The target was the NmrA-like domain-containing protein from Mesangiospermae.

Target sequence: MASSKSKILFIGGTGYIGKYIVEASVLAGHPTFVLVRESTLVSDSRAQVIGTFKSLGVDFIIGDLYDHKSLVEAIKKVDVVIPIS

Starting minibinder: MKKFIAKLRIEFEDEDGDLIEVEVKAEVYPDEDDEDLELYRYTPKANIKHKGKKIKIEFTFFVNKNFSPESLSDLDLAELIGGFLYRANFKPIN

The predicted pose of the binder on its target:
Amino acid sequence: MASSKSKILFIGGTGYIGKYIVEASVLAGHPTFVLVRESTLVSDSRAQVIGTFKSLGVDFIIGDLYDHKSLVEAIKKVDVVIPIS
Amino acid sequence: MKKFIAKLRIEFEDEDGDLIEVEVKAEVYPDEDDEDLELYRYTPKANIKHKGKKIKIEFTFFVNKNFSPESLSDLDLAELIGGFLYRANFKPIN
């Protein structure tokens, strides 16, 4: 099917630079996923970014970069992985 | 496993709306280190001079092997990443 776009997983997407790239991915029409720890979802300091991503239709995958099993499970759900340092 | 060179043509706008068009070369090879994942690792690298500024494009991303590297020659992903790298190097507000 010609019109589907790659599913993209961002790692590190709630930081300052990362939020702009995540937004660009959504606006380009990609199904967009962000890897987050559960603590990030309830964080006061990240609440604005999390709220913005929810309103854009970003999907969150619970996982931790340093938990290999959670990372593998997240990566298997997508086509492209973009780590943002 | 044999690596190969992928060429990515990217287009993105600078802060004035002027178009930047570049060819980025990437060495592409399978990531064989994790048997639970079947990924191609892209590591594009380029140096661009634009309006007196030097911009270094250097990043890594991973593509699921079920998604052919040739389908990524469609420019949406390359333009997304190029725009990111351009903006990441453009820190000060003039």

Every structure and change in binding described here was computed, and should be read as a plausible estimate rather than a measurement.

Round 1 tried Leu37→Trp + Val63→Ser. The binder's Leu37, in a loop, rested against the target's helical Val72, Ile75 and Lys76, while Val63, in a strand, grazed target Asp79 and Val80. The pair was predicted to diminish binding, so the starting design remained the incumbent, the best so far. The variant could not be placed reliably on the target. Tryptophan may have been too bulky, but its effect could not be separated from serine's.

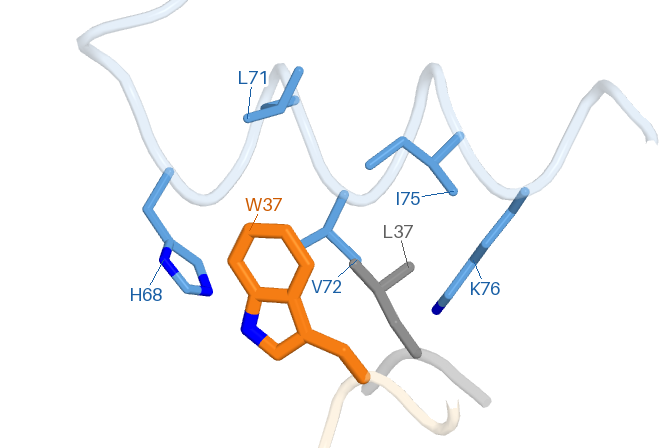
Leu37→Trp, with the old side chain in gray, the new one in orange, and target His68, Leu71, Val72, Ile75 and Lys76 in blue. Throughout, dashed lines are the polar contacts of just the one model drawn; the description keeps to bonds found in a majority of the models.

Round 2 combined Phe67→Arg + Leu77→Ile + Phe84→Asn. On the target, Phe67 had touched Ser6 and Asp79, Leu77 had touched Val80, and Phe84 had covered Ile17, Ile21 and Ile84. Predicted binding was about the same, and the incumbent stayed. Arg67 formed a hydrogen bond to target Ser6 and a salt bridge with Asp79, but Ile77 made only glancing contact and Asn84 none that lasted. Polar gains may have offset lost hydrophobic packing.

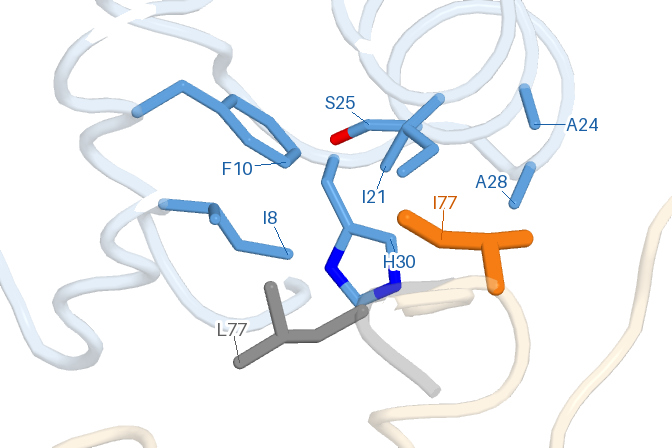
Leu77→Ile near target Ile8 and His30, with the old binder laid onto the new pose.

Round 3 tried Leu77→His + Phe84→Leu, again changing the helix residue on target Val80 and the loop residue on the target's isoleucines. This design came out ahead in the prediction and became the incumbent. The binder shifted, leaving His77 without a steady partner and setting Leu84 against target Ile8 and Ser25. Binder Leu80 and Gly82 gained backbone hydrogen bonds to target Ser6 and His30, respectively, although a salt bridge to target Lys5 was lost. The new seating probably helped, but neither replacement could be credited alone.

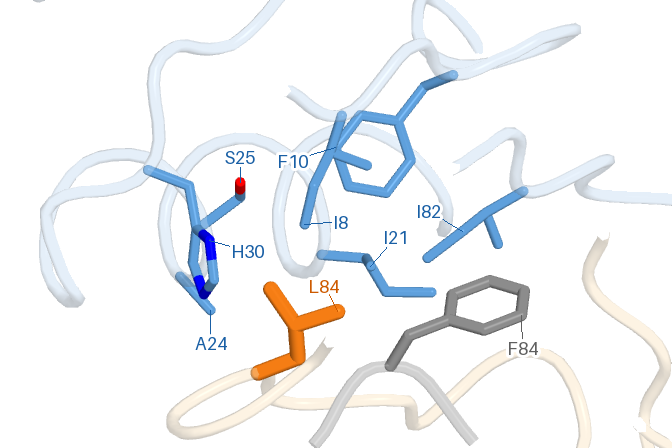
Phe84→Leu near target Ile8, Ile21 and Ser25, with the old binder laid onto the new pose.

Round 4 introduced Phe62→Ile + Glu79→Lys + Ala88→Glu. The binder's Phe62 paired its strand backbone with target Val81 and leaned on Pro83. From the binder's helices, Glu79 brushed target Lys5, Ser6 and His30, and Ala88 brushed Ile17 and Ile21. The variant was predicted to bind much more weakly. In a shifted pose, Ile62 kept the backbone pairing but lost Pro83, and Lys79 had no steady contact. Lost packing and a charge beside target Ile17 were both plausible costs.

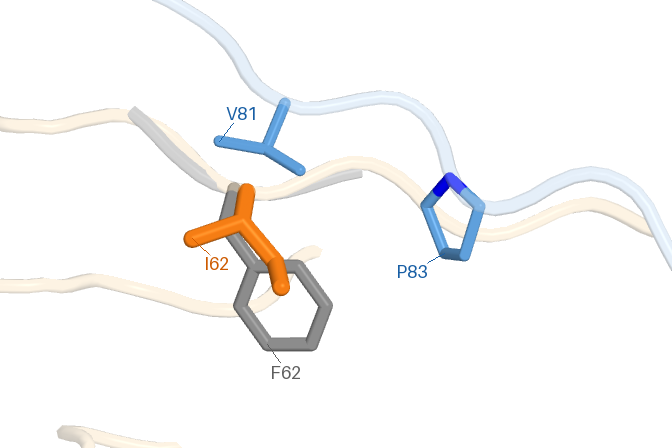
Phe62→Ile beside target Val81 and Pro83.

Round 5 made the loop replacements Asp36→Ile + Leu37→Thr + Gly83→Ala. Asp36 had hydrogen-bonded to target His68 and touched Val72, Leu37 had covered target Val72 and Ile75, and Gly83 had skimmed target Ala24 and Ala28. The set was predicted to destabilize the complex. The binder moved, Ile36 kept only Val72, and Thr37 lost steady contact, suggesting a looser hold on that target helix.

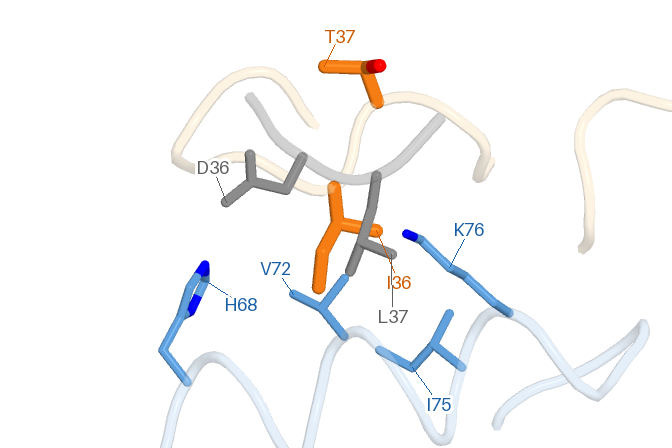
Asp36→Ile + Leu37→Thr beside target His68, Val72, Ile75 and Lys76.

Round 6 tested Leu80→His, at a binder helix position with a backbone hydrogen bond to target Ser6. The result was less likely to bind, by the model. His80 hydrogen-bonded to target Lys5 and met His30, but binder Gly82 lost its bond to His30 and Phe61 left target Ile82. The new polar contacts apparently did not repay those losses.

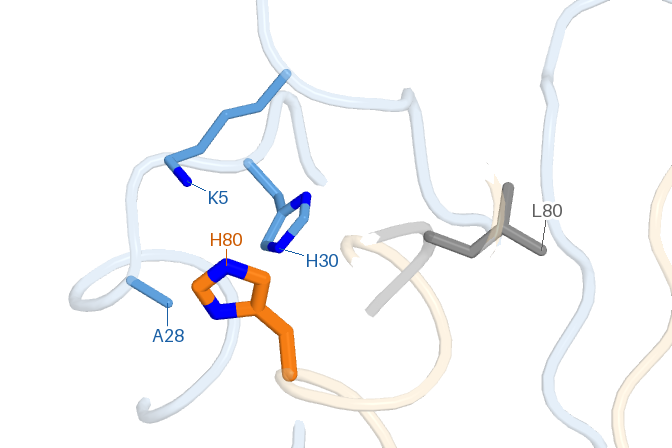
Leu80→His near target Lys5, Ala28 and His30, with the old binder laid onto the new pose.

Round 7 paired Thr60→Phe + Phe62→Met. Thr60 had scarcely reached target Pro83, against which Phe62 lay. The prediction was essentially unchanged, and the pair was not kept. Met62 preserved the backbone pairing and packed against target Val81, while Phe60 took over Pro83. One aromatic ring seemed to stand in for the other.

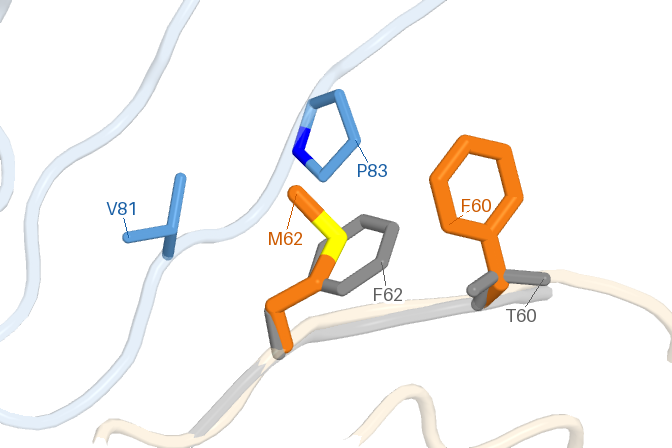
Thr60→Phe + Phe62→Met beside target Val81 and Pro83.

Round 8 tried Leu37→Tyr + Phe62→Asn, changing the leucine on target Val72 and Ile75 and the ring on target Pro83. The pair was predicted to diminish binding sharply. No dependable pose emerged, so contacts could not explain the result, though adding polar groups at both hydrophobic patches was a likely cause.

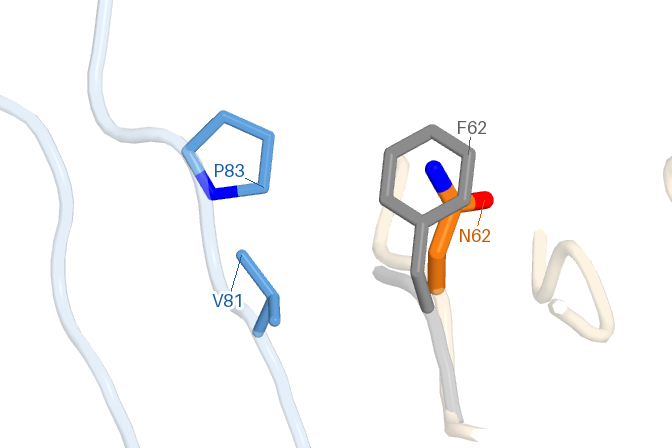
Phe62→Asn beside target Val81 and Pro83, with the variant laid onto the earlier design's pose.

Round 9 isolated Asp36→Asn, at the loop residue touching target His68 and Val72. It came out behind in the prediction. Asn36 lost the hydrogen bond to His68, and the binder shifted, giving up its backbone bonds to target Ser6 and His30. Since asparagine has nearly the shape of aspartate, the charged carboxylate probably mattered.

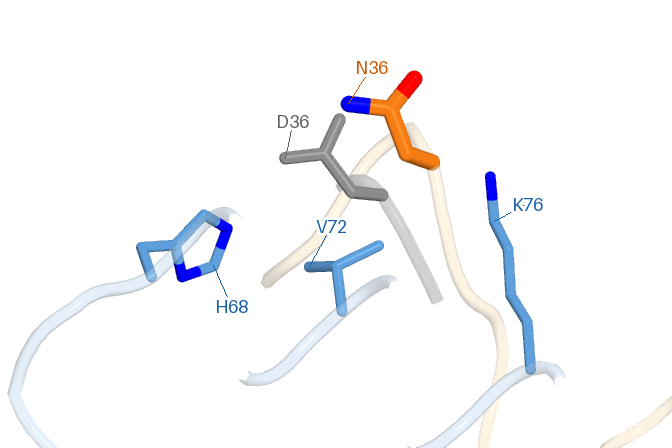
Asp36→Asn near target His68, Val72 and Lys76.

Round 10 brought Phe67→Pro + Asn89→Ser. Phe67, in a loop, lay against target Asp79, while the helical Asn89 had no regular partner. The variant was predicted to bind about as well as the incumbent, which stayed. Neither new residue held on to the target, suggesting that the ring at binder position 67 had contributed little.

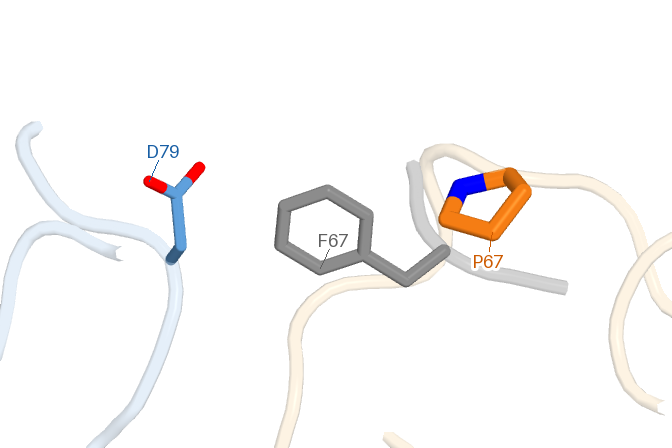
Phe67→Pro beside target Asp79.

Round 11 tested Asp34→Asn + Arg87→Val, at loop positions that lightly touched target His68 and Ile21, respectively. The design was predicted to bind more weakly. Val87 gained packing against target Tyr20 and Ile21, but the pose changed and binder Phe61 came off target Val80 and Ile82. A local gain seemed to be outweighed by losses along the strand.

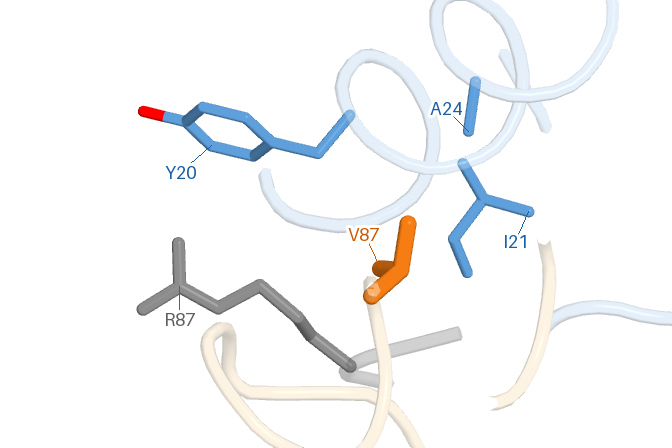
Arg87→Val near target Tyr20, Ile21 and Ala24.

Round 12 made the single replacement Phe61→Leu, where the binder's strand laid a ring across target Val80 and Ile82. This was predicted to destabilize the complex severely, and no trustworthy pose was found. Leucine is also hydrophobic, so the size and flat face of phenylalanine were probably what suited this patch.

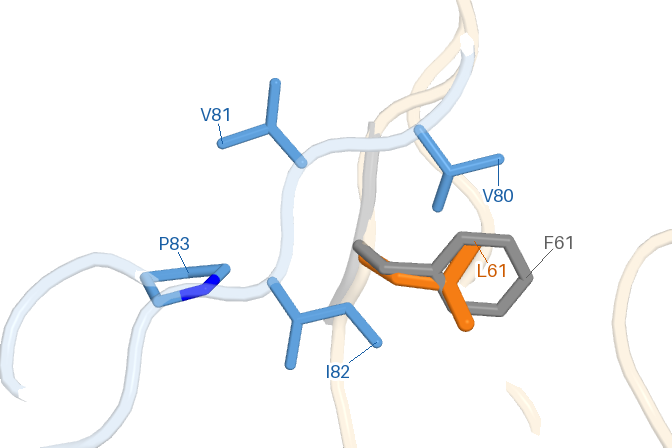
Phe61→Leu beside target Val80, Val81, Ile82 and Pro83.

Round 13 tried Leu37→Ile at the loop contact with target Val72 and Ile75. By the model, the variant was less likely to bind. Ile37 kept both partners, but the binder shifted, pulling Asp36 from target His68 and Val72, and Phe61 from target Val80. Branching closer to the backbone may have changed how the loop sat.

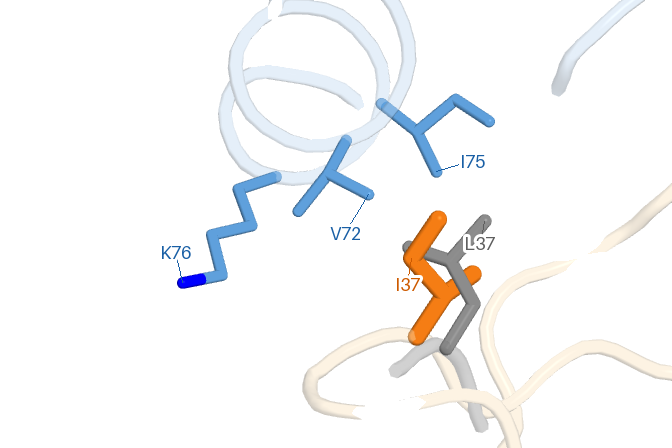
Leu37→Ile against target Val72, Ile75 and Lys76.

Round 14 tested Leu84→Val, at the loop residue lying against target Ile8 and Ser25. It was predicted to boost binding and was carried into the new incumbent. Val84 kept Ser25 and exchanged Ile8 for target Phe10, while binder Tyr86 left target Ile21. The shorter hydrophobic side chain probably fitted better between the target's strand and helix.

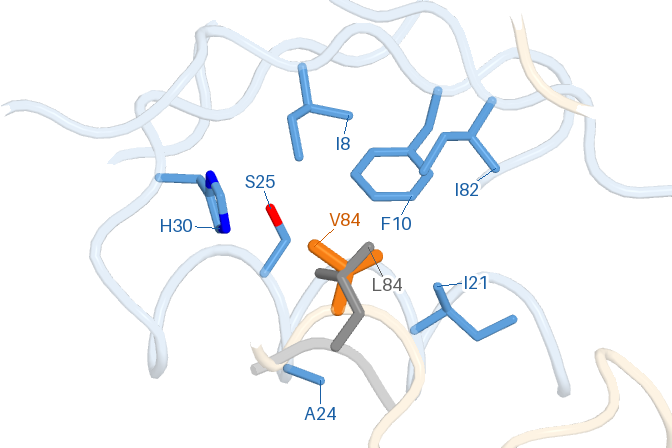
Leu84→Val among target Ile8, Phe10, Ile21 and Ser25.

Round 15 combined Leu37→Met + Val84→Ser + Phe90→Tyr. On the target, Leu37 had contacted Val72 and Ile75, Val84 had met Phe10 and Ser25, and the helical Phe90 had touched Ile21. The combination came out far behind in the prediction. Met37 spread onto target His68 and Leu71, but in the altered pose Ser84 only skimmed the surface and Tyr90 lost steady contact. Placing hydroxyl groups on hydrophobic surface may have been the cost, though no replacement was isolated.

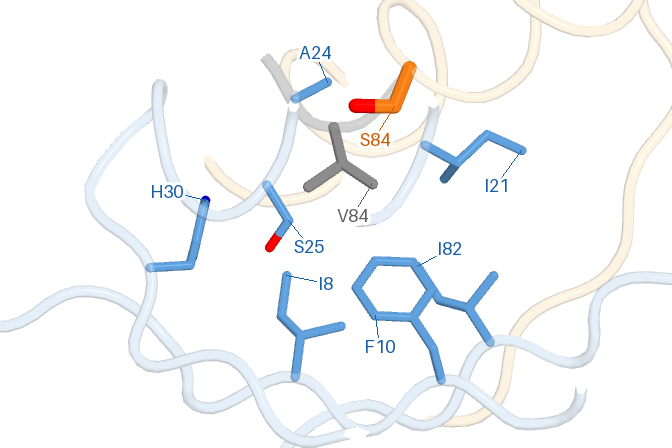
Val84→Ser near target Phe10, Ile21, Ala24 and Ser25.

Round 16 introduced Leu80→Arg. In this incumbent, Leu80 packed against target Val80 as well as making its backbone bond to Ser6. The variant was predicted to bind far more weakly. Arg80 merely grazed target His30, and as the binder moved, Phe61 left target Val80 and Val84 left target Phe10. A long, charged side chain apparently could not occupy leucine's nonpolar seat.

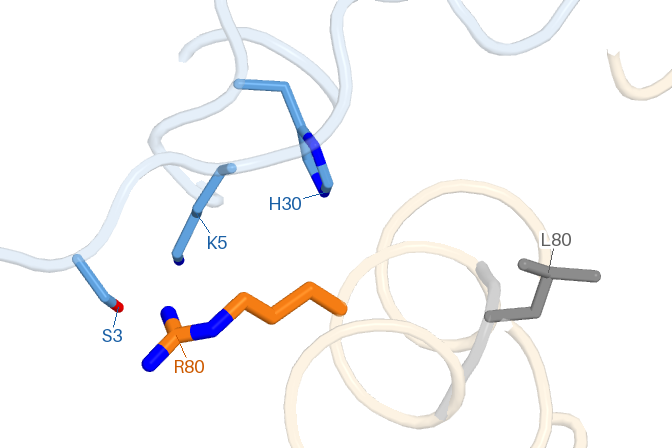
Leu80→Arg near target Ser3, Lys5 and His30, with the old binder laid onto the new pose.

Round 17 tried Glu35→Ser + Phe67→Arg + Pro92→Leu. Phe67 rested on target Asp79, while Glu35, in a loop, and Pro92, in a helix, had no lasting contacts. The set was predicted to stabilize the complex and became the incumbent. Arg67 added a salt bridge with Asp79, Leu92 reached target Ile17, and binder Leu37 gained target Leu71, while Ser35 remained unengaged. Charge pairing and added hydrophobic contact could both have helped, but their shares were unknown.

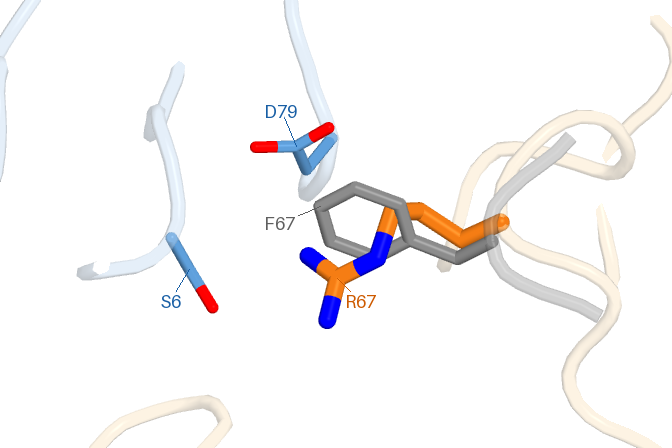
Phe67→Arg beside target Ser6 and Asp79.

Round 18 applied Leu80→Arg to the new incumbent, where the leucine still engaged target Ser6 and Val80. It was again predicted to diminish binding greatly. Arg80 found no steady partner, and the displaced binder lost Phe61's packing and Gly82's bond to target His30. The repeat suggested a poor match between arginine and this site in either background.

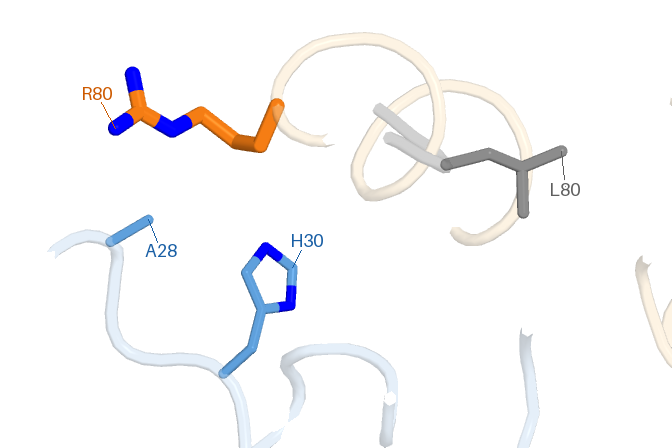
Leu80→Arg near target Ala28 and His30, with the old binder laid onto the new pose.

Round 19 combined Phe4→Leu + Phe59→Leu + Leu80→Arg. Neither the strand residue Phe4 nor the loop residue Phe59 consistently touched the target, whereas Leu80 held target Ser6 and Val80. This design was much less likely to bind, by the model. The new leucines stayed out of the interface, and the binder shifted until Arg80 brushed target Ile17. Arginine was the likeliest cause, given its effect alone.

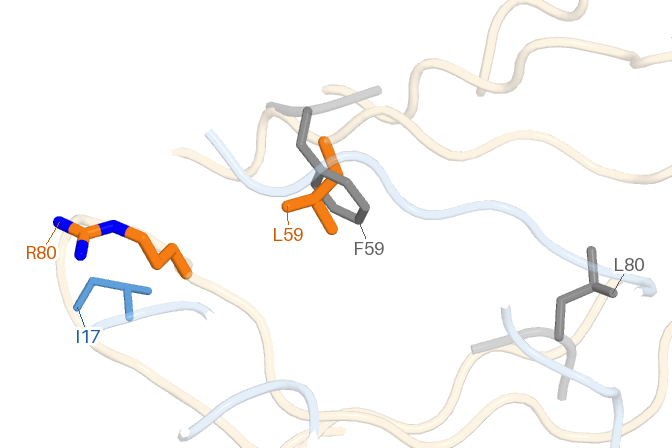
Leu80→Arg + Phe59→Leu with target Ile17, the old binder laid onto the new pose.

The best design was the incumbent from round 17, which was predicted to bind far more tightly than the start. Its net replacements were Glu35→Ser + Phe67→Arg + Leu77→His + Phe84→Val + Pro92→Leu, and its interface was modelled with confidence.

Final design: MKKFIAKLRIEFEDEDGDLIEVEVKAEVYPDEDDSDLELYRYTPKANIKHKGKKIKIEFTFFVNKNRSPESLSDLDHAELIGGVLYRANFKLIN

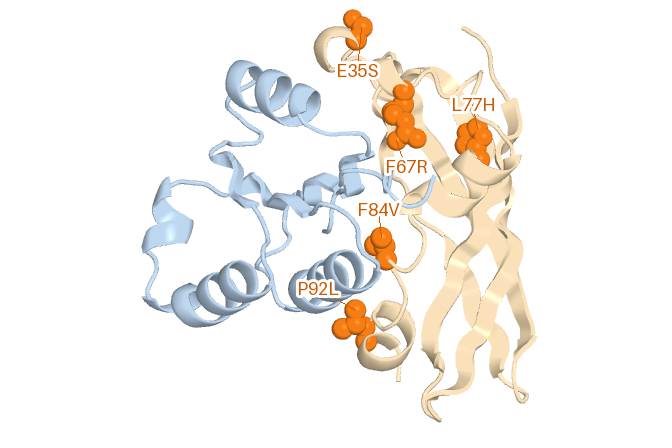
The whole final complex, with the target in pale blue, the binder in pale orange and the side chains that differ from the start as orange spheres.

Overall, the predictions favored a binder strand paired with the target's Asp79 to Pro83 stretch, through backbone bonds from binder Phe62 and Asn64. They favored phenylalanine at binder position 61, over target Val80 and Ile82, and a ring on target Pro83, supplied from position 62 or 60. Against the target helix bearing Val72 and Ile75, they preferred leucine at 37, with aspartates at 34 and 36 near target His68.

Elsewhere, the predictions favored leucine at binder position 80, against target Val80, and a compact valine at 84, against target Phe10 and Ser25, supported by backbone bonds to target Ser6 and His30. Arginine at 67 facing target Asp79, alanine at 88 on target Ile21 and leucine at 92 on target Ile17 completed the modelled interface, though none was tested alone. The predictions argued against histidine or especially arginine at 80, shrinking 61 to leucine, removing the charge at 36, and even the modest change to isoleucine at 37. New contacts generally brought no predicted benefit when they came at the expense of the binder's Phe61 packing.